The target was the flagellar assembly factor FliW from Actinomycetes: MSLAPAHVHPVAPLPGLPEHLEFSLDGLDDDGILFALRSLADPAVRLFVVRPEAFFDGYAPGADADTREALALGEGDDPLLFVVVNPGAKGTPTTANLLAPVMVNPSTGAAAQVVLDGWPLRAPLG

The starting binder was this nanobody, numbered sequentially along its chain: DVQLQASGGGSVQAGGSLRLSCVASQNLDSFNVLGWYRQVPGSQRERVALIYEGLTLYAGSVEGRFTISRDNAKNSIYLQMNNLKPEDSAVYYCRADSNRSYWGQGTQVTVSS

Here is the predicted structure of the unmutated complex.
């Protein structure tokens, strides 16, 4: 399994973050499950992401042809998958956005947030 | 050197509650992710709960029953375990991650039918 790159470059701005085009991808746990995406322009701007295979059996969306081209993925290469997680309000669980994973080329750090069909926007973790 | 001291384990009947505690030898803000793991003999340690700032993550088998929390003033991490089931029986380990992982010595939880 490819290691996550230390630096991520969205090929188009992430929704809600149009001014932030360069991020560090900082591992927060030693098992490589939880990360922070921190804007290089403003590190106070950050998202938490997880590797979804640690939490969601059967969630393994592939990159379509347009996404593979945008990320410069070579034939047979697979992107890394990350999903944005949000802390729950008091009394509610942390949720993950399975509708729009962030797909990353592990070799280059090129990334795209890809909107899928049929997956929940707020899937409970656990 | 970092030391983690886990306590609070014990025996309880199914449906009961226990609160595990883990005291760190240094300020909790010096770590990234803090968590609880558990191990049944002959199995790998499994992740039970993680906390990083306000973000909490739980194994599906404990969601809604267990709550991880921290108290920076006491350098302590907690696991409140409610509605315990026999399958929750295990040695529970706290863990703190920074440039490496640090583990507590473990505390036994035994849940009888």
């Amino acid at each position: 399994m490819s290691l996550a790159p230390a630096h991520v470059h969205p090929v188009a701005p992430l929704p809600g973050l149009p001014e932030h085009l360069e991020f560090s991808l900082d591992g927060l746990d030693d098992d490589g499950i939880l990360f922070a995406l921190r804007s290089l322009a403003d590190p106070a701007v950050r998202l938490f992401v997880v590797r979804p295979e640690a939490f969601f059996d059967g969630y393994a969306p592939g990159a379509d042809a347009d996404t593979r081209e945008a990320l410069a993925l070579g034939e047979g290469d697979d992107p890394l998958l990350f999903v944005v997680v949000n802390p729950g309000a008091k009394g509610t669980p942390t949720t993950a956005n399975l509708l729009a994973p962030v797909m990353v080329n592990p070799s280059t750090g090129a990334a795209a947030q890809v909107v899928l069909d049929g997956w929940p926007l707020r899937a409970p973790l656990g | 050197d970092v030391q983690l001291q886990a306590s609070g384990g014990g025996s309880v009947q199914a449906g009961g509650s226990l609160r595990l505690s883990c005291v760190a030898s240094q300020n909790l803000d010096s770590f990234n992710v803090l968590g609880w793991y558990r191990q049944v003999p002959g199995s790998q340690r499994e992740r039970v709960a993680l906390i990083y700032e306000g973000l909490t993550l739980y194994a599906g088998s404990v969601e809604g029953r267990f709550t991880i929390s921290r108290d920076n003033a006491k350098n302590s991490i907690y696991l409140q375990m409610n509605n315990l089931k026999p399958e929750d029986s295990a040695v529970y380990y706290c863990r703190a991650d920074s440039n490496r992982s640090y583990w507590g010595q473990g505390t036994q939880v035994t849940v009888s039918s």

All structures and binding effects described here came from computation, not from experiment.

The first mutant, p.Leu57Tyr/p.Asp97Ser/p.Ser101Arg, was predicted to bind far more weakly than the starting design. In the binder's CDR2, Leu57 had rested against target Leu34, Phe55, Thr94 and Leu125, while Asp97 and Ser101 in CDR3 had hydrogen-bonded to target Asp30. The mutant could not be placed reliably on the target, so no single mutation could be blamed, and the starting design remained the running best.

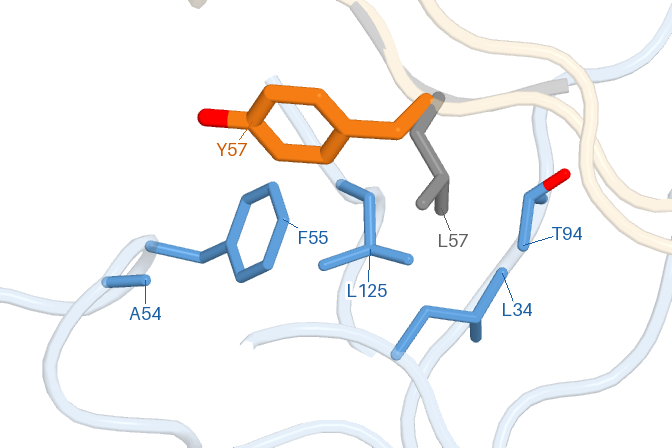
Binder p.Leu57Tyr is overlaid on the earlier pose, with the old side chain gray, the new one orange, and target Leu34, Phe55, Thr94 and Leu125 blue. These views use one predicted model apiece and draw its polar contacts as dashes; the text counts only contacts that most of the models share.

The CDR2 mutation p.Leu55Ile was predicted to boost binding and was carried forward. Leucine had touched target Leu34, Phe48, Val85, Pro87 and Thr94. Isoleucine kept only Phe48, Val85 and Pro87, but binder Leu57 now reached target Val50. Branching closer to the backbone may have let the loop settle differently on this hydrophobic surface.

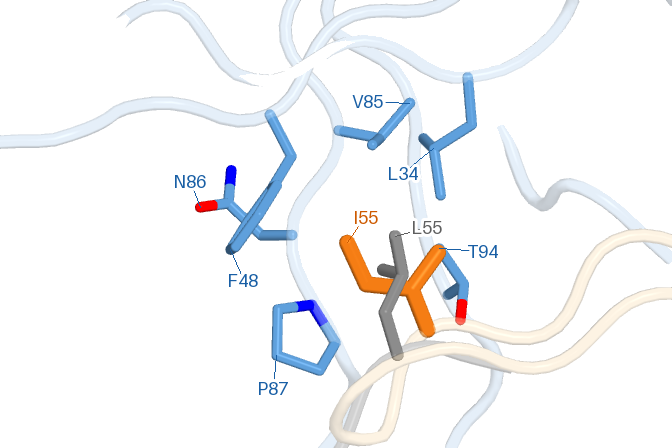
Binder p.Leu55Ile is shown among target Leu34, Phe48, Val85, Pro87 and Thr94.

With p.Leu57Phe/p.Arg95Lys/p.Ser101Ala, the nanobody was expected to be a much weaker binder than the running best. Binder Phe57 kept target Leu125 but exchanged Leu34, Val50 and Phe55 for Phe48. In CDR3, Lys95 did not reproduce arginine's salt bridge to target Asp31, and Ala101 lost the hydrogen bond to target Asp30. The backbone hydrogen bond between binder Val33 and target Leu28 also disappeared, as did the bond from binder Tyr37 to target Asp31. Seemingly conservative mutations had together undone much of the polar network.

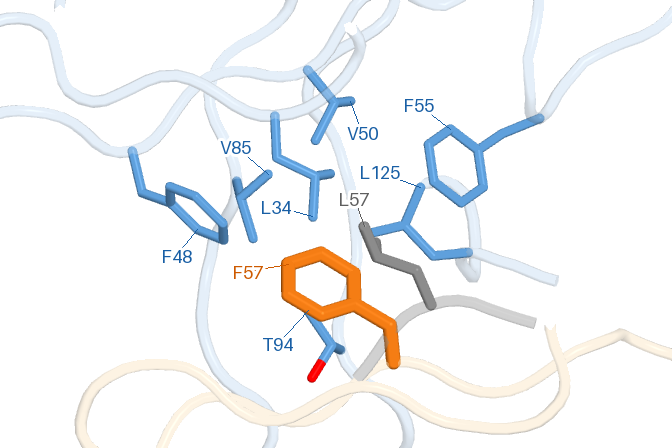
Binder p.Leu57Phe appears with target Leu34, Phe48, Val50, Phe55 and Leu125.

In CDR2, p.Thr56Gly was predicted to diminish binding. Threonine had hydrogen-bonded to target Thr94 through both backbone and side chain, whereas glycine hardly reached it. New contacts formed, including a hydrogen bond from binder Tyr52 to target Arg46, but binder Val33 lost its backbone bond to target Leu28, and binder Ile55 left target Val85. In this setting, threonine probably helped hold the loop in place.

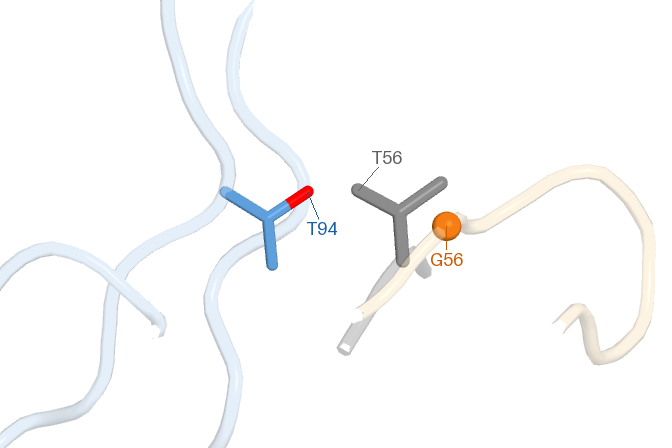
Binder p.Thr56Gly is drawn beside target Thr94.

The mutant p.Glu53Tyr/p.Ile55Trp/p.Leu57Val was predicted to bind far more weakly, and its position on the target was uncertain. It removed the charge behind binder Glu53's salt bridge to target Arg46 and resized two hydrophobic CDR2 side chains. Tryptophan may have been too large for the space by target Phe48, Val85 and Pro87, although the three effects could not be separated.

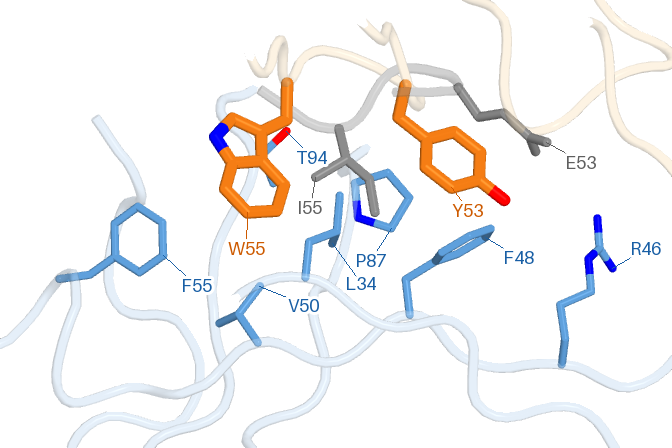
Binder p.Glu53Tyr/p.Ile55Trp is shown with target Leu34, Arg46, Phe48 and Pro87.

Combining p.Tyr52Phe/p.Arg95Ser/p.Ser101Gly was predicted to be damaging. Binder Phe52 retained tyrosine's contacts with target Leu34 and Phe48 but not Leu28, and the shortened CDR3 residues no longer held target Asp31 and Asp30. The nanobody shifted, gaining some CDR2 packing while its Val33 and Tyr37 lost their hydrogen bonds to the target. The extra packing apparently could not replace those polar anchors.

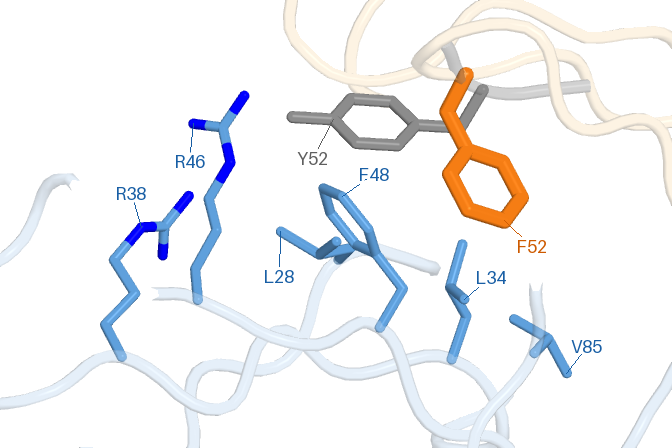
Binder p.Tyr52Phe appears among target Leu28, Leu34, Arg38 and Phe48.

The single CDR2 mutation p.Leu50Lys was predicted to diminish binding sharply. Leucine had lain against target Ile33, and with lysine no dependable binding arrangement emerged. Although target Asp29 and Asp31 were nearby, the cost of partly burying a charge may have exceeded any attraction to them.

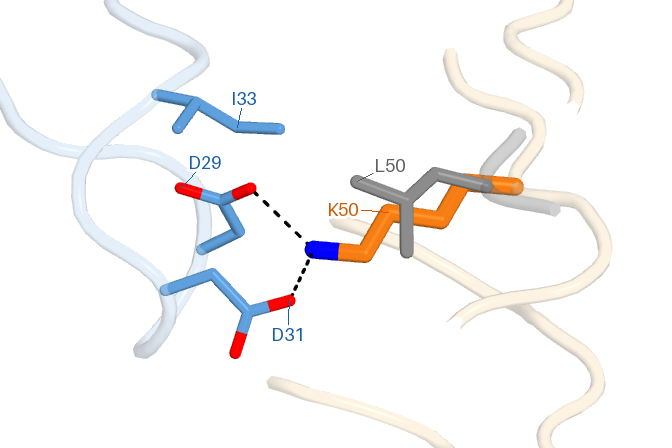
Binder p.Leu50Lys is drawn with target Asp29, Asp31 and Ile33.

A much weaker binder was expected from p.Ile55Asp/p.Arg95Thr/p.Arg100Lys, whose complex could not be modelled with confidence. Binder Ile55 had covered target Phe48, Val85 and Pro87, an unfavorable setting for a carboxylate, and threonine could not replace binder Arg95's salt bridge to target Asp31. These seemed likelier causes than the change at binder Arg100, which had only grazed target Asp30.

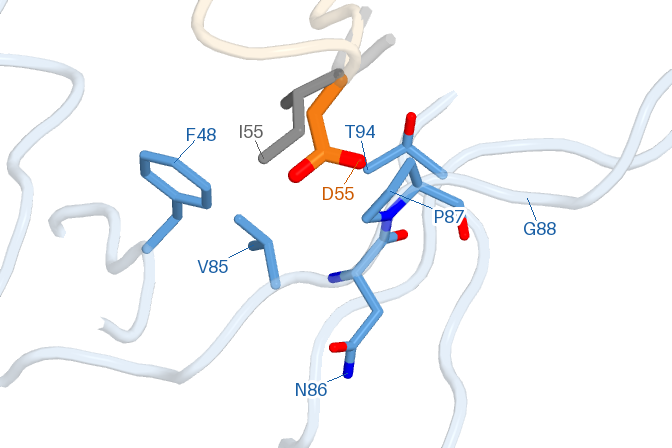
Binder p.Ile55Asp is overlaid on the earlier pose near target Phe48, Val85, Asn86 and Pro87.

On its own, p.Thr56Trp was predicted to be severely damaging. The binder's threonine had sat close enough to target Thr94 for backbone and side-chain hydrogen bonding. The mutant had no reliable placement, plausibly because a bulky indole prevented that close approach.

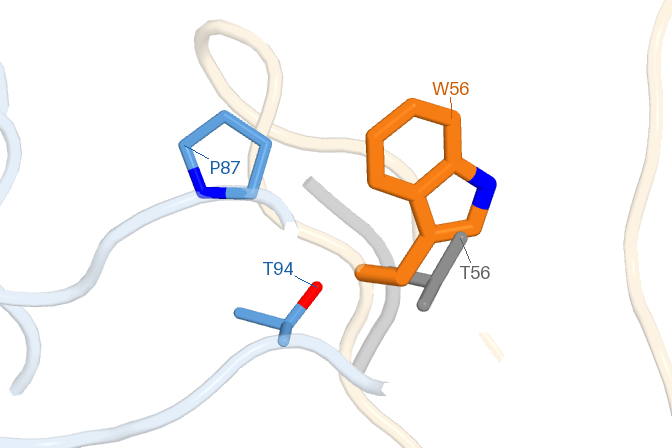
Binder p.Thr56Trp is overlaid on the earlier pose beside target Pro87 and Thr94.

The CDR3 mutant p.Asp97Glu was predicted to bind far more weakly. Binder Asp97 had leaned on target Asp29, despite their like charges, and hydrogen-bonded to the backbone of target Asp30. Glutamate's extra methylene may have spoiled that bond without relieving the repulsion, but the modelled complex was too uncertain to show this.

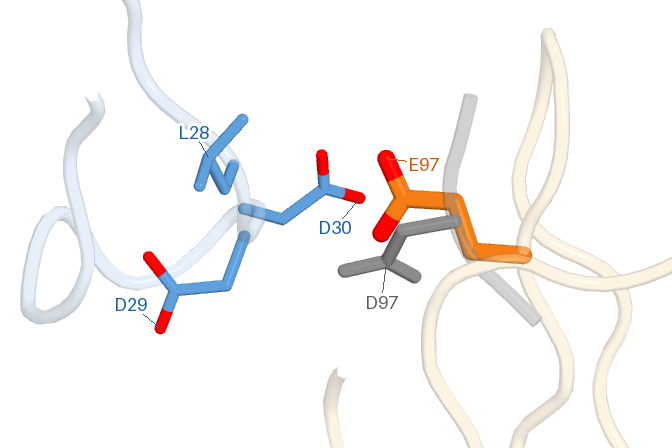
Binder p.Asp97Glu appears with target Leu28, Asp29 and Asp30.

Introducing p.Gly54Asp into CDR2 was predicted to be advantageous, and it joined Ile55 in the running best. Glycine had only brushed target Pro87 and Thr94. Aspartate packed against Pro87, and neighboring binder Ile55 gained contacts with target Leu34, Asn86 and Thr94. Since no new salt bridge appeared, the benefit probably came from packing and loop shape.

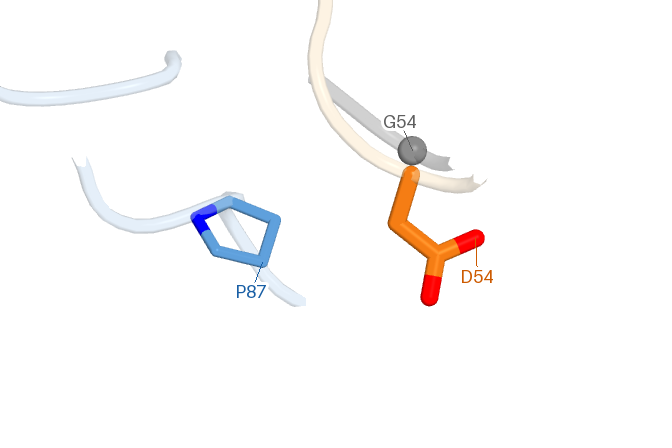
Binder p.Gly54Asp is shown beside target Pro87.

The CDR1 mutant p.Val33Ala was predicted to bind more tightly and became the running best. Alanine gave up valine's packing against target Leu28 but preserved the backbone hydrogen bond to it and the contact with target Asp29. Binder Leu50 now touched that aspartate too. A smaller side chain may have let this stretch of the target fit more comfortably.

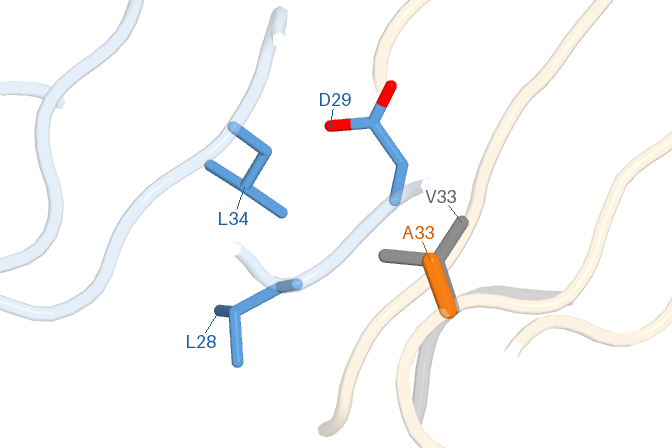
Binder p.Val33Ala is drawn with target Leu28, Asp29 and Leu34.

Against that design, p.Ala33Val/p.Ile55Leu/p.Thr56Ala was expected to be a weaker binder. The backbone bonds to target Leu28 and Thr94 survived, and binder Leu55 traded target Asn86 for Thr94. The binder's framework Arg47 gained a hydrogen bond to the backbone of target Ala54 but lost a salt bridge to Asp31 and a contact with Ile33, while binder Leu50 left target Asp29. Restoring valine probably contributed, given the preceding result.

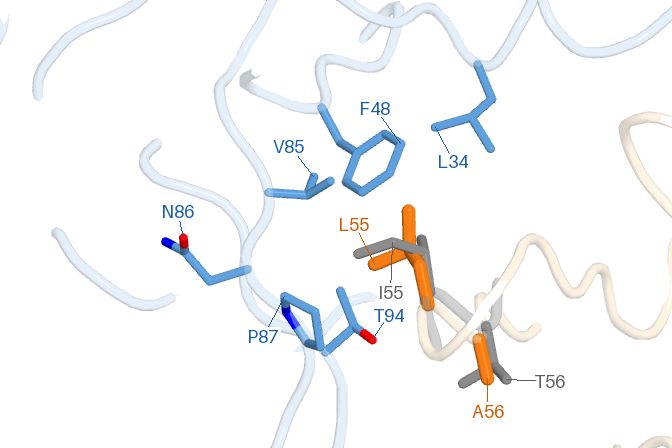
Binder p.Ile55Leu/p.Thr56Ala appears with target Phe48, Asn86, Pro87 and Thr94.

The mutation p.Tyr52His was predicted to be tolerated, with binding about unchanged, and was not carried forward. Histidine kept tyrosine's packing against target Leu28 and Phe48 but lost the contact with Leu34 and a hydrogen bond to Arg38. Binder Glu53 now touched target Phe48, and binder Asp97 no longer lay close to the like charge of target Asp29, which may have offset those losses.

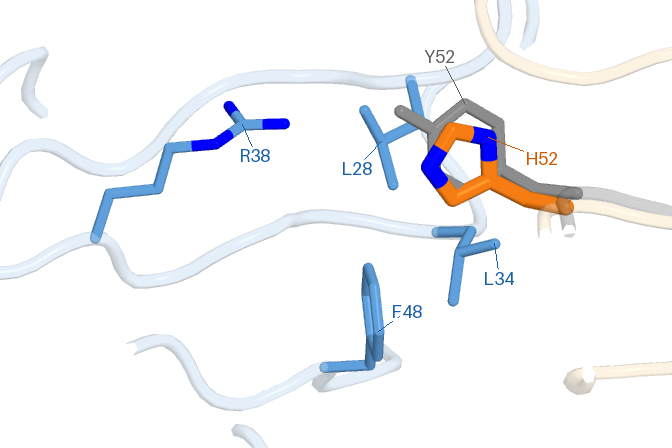
Binder p.Tyr52His is shown among target Leu28, Leu34, Arg38 and Phe48.

Together, p.Ser30Leu/p.Ile55Leu/p.Thr56Gly were predicted to diminish binding. Binder position 30, in CDR1, made no lasting target contact before or after. Binder Leu55 again exchanged target Asn86 for Thr94, and binder Gly56 kept the backbone bond to that threonine. These small differences did not explain the decline.

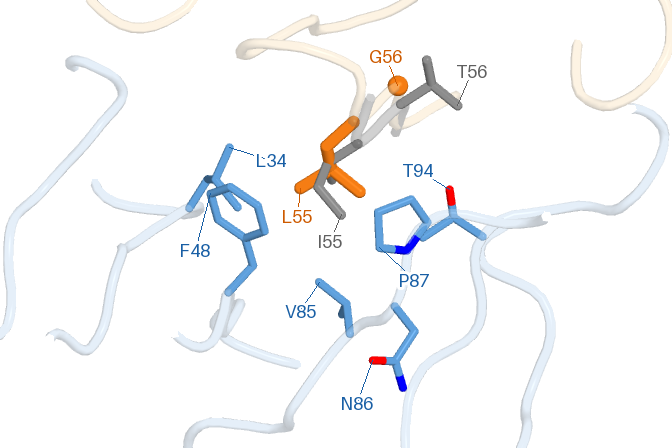
Binder p.Ile55Leu/p.Thr56Gly is drawn with target Phe48, Asn86, Pro87 and Thr94.

The combination p.Ile55Val/p.Thr56Ile/p.Arg95Tyr was predicted to be highly damaging and yielded no trustworthy complex. It shortened the binder side chain lying on target Phe48 and Val85, added bulk beside target Thr94, and removed the charge paired with target Asp31. Every mutant lacking binder Arg95 had fared poorly, though always with other mutations present.

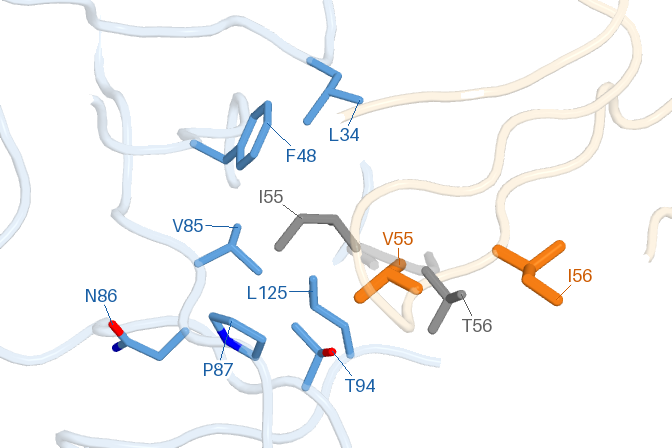
Binder p.Ile55Val/p.Thr56Ile appears with target Leu34, Phe48, Val85 and Thr94.

Alone, p.Ile55Leu was predicted to bind about as tightly as the running best, which kept isoleucine. Both side chains touched target Leu34, Phe48, Val85 and Pro87, with leucine reaching Thr94 in place of Asn86. Isoleucine's earlier advantage therefore seemed to depend on the surrounding sequence, and leucine by itself did not account for the declines of the two triple mutants containing this mutation.

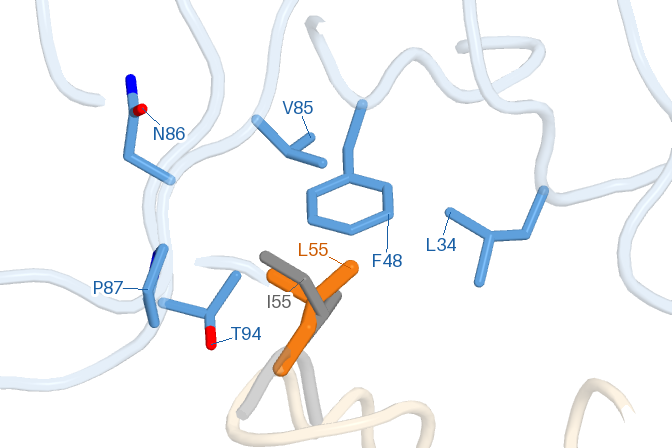
Binder p.Ile55Leu is shown among target Leu34, Phe48, Val85, Asn86, Pro87 and Thr94.

The mutant p.Phe31Leu/p.Thr56Gly/p.Tyr58Glu was expected to be a stronger binder, and all three mutations entered the running best. Binder position 31 had no steady target contact in either form, and Gly56 retained the backbone bond to target Thr94. Binder Glu58, like the tyrosine before it, only skimmed the target around Phe55 and Gly126. Binder Ile55 lost target Leu34, and binder Glu63 lost target Gly126, so the contacts did not explain the gain. Glycine at position 56 had been unfavorable alone in an earlier design, and no one mutation could be credited here.

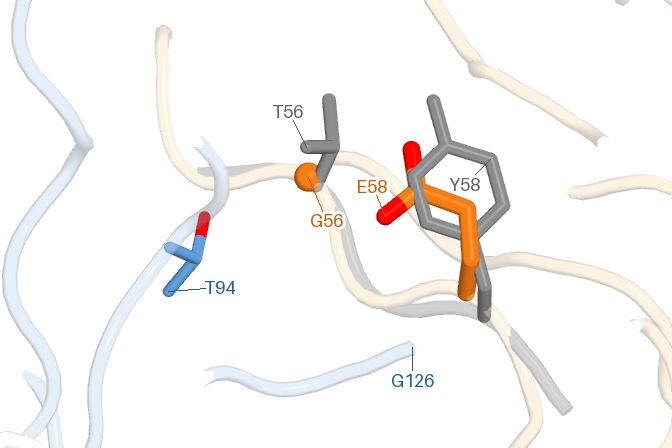
Binder p.Thr56Gly/p.Tyr58Glu is drawn with target Thr94 and Gly126.

With p.Leu50Phe, the nanobody was predicted to bind more weakly. Leucine had touched target Asp29, and phenylalanine additionally reached Ile33, Leu34 and Phe55. Meanwhile, binder Leu57 lost target Val50 and picked up Thr94. The ring may have crowded Leu57 out of its preferred seat, so that broader contact meant a poorer fit.

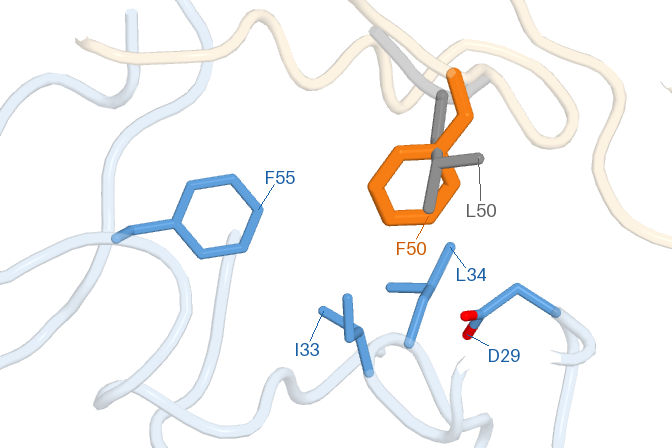
Binder p.Leu50Phe appears with target Asp29, Ile33, Leu34 and Phe55.

The overall best design carried p.Phe31Leu/p.Val33Ala/p.Gly54Asp/p.Leu55Ile/p.Thr56Gly/p.Tyr58Glu. It was predicted to bind far more tightly than the starting nanobody, and its interface was modelled with confidence.

Its sequence was: DVQLQASGGGSVQAGGSLRLSCVASQNLDSLNALGWYRQVPGSQRERVALIYEDIGLEAGSVEGRFTISRDNAKNSIYLQMNNLKPEDSAVYYCRADSNRSYWGQGTQVTVSS

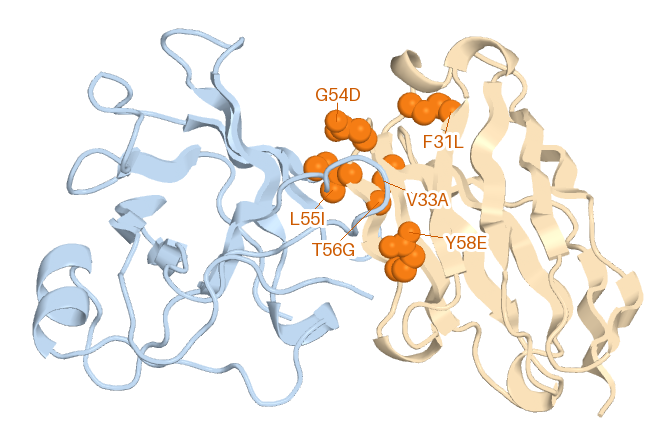
The whole complex is shown with the target pale blue, the binder pale orange and the side chains that differ from the start as orange spheres.

The predictions favored a binder that covered FliW's hydrophobic surface with medium-sized aliphatic side chains from CDR2. This meant isoleucine or leucine at binder position 55, against target Phe48 and Pro87, and leucine at 57, against target Leu34, Val50, Phe55 and Leu125. Nearby on the binder, they favored leucine at 50, tyrosine or histidine at 52, and aspartate over glycine at 54. Small residues suited the backbone hydrogen bonds: alanine at binder position 33, opposite target Leu28, and threonine or, depending on context, glycine at 56, opposite target Thr94.

The favored designs also kept their polar anchors. Binder Arg95 and Tyr37 engaged target Asp31, binder Asp97 and Ser101 hydrogen-bonded to target Asp30, and binder Glu53 paired with target Arg46. Single mutations argued against lysine or phenylalanine at binder position 50, tryptophan at 56 and glutamate at 97. Combined mutations suggested, less firmly, avoiding charge or great bulk at 55 and leaving binder Leu57 and Arg95 in place.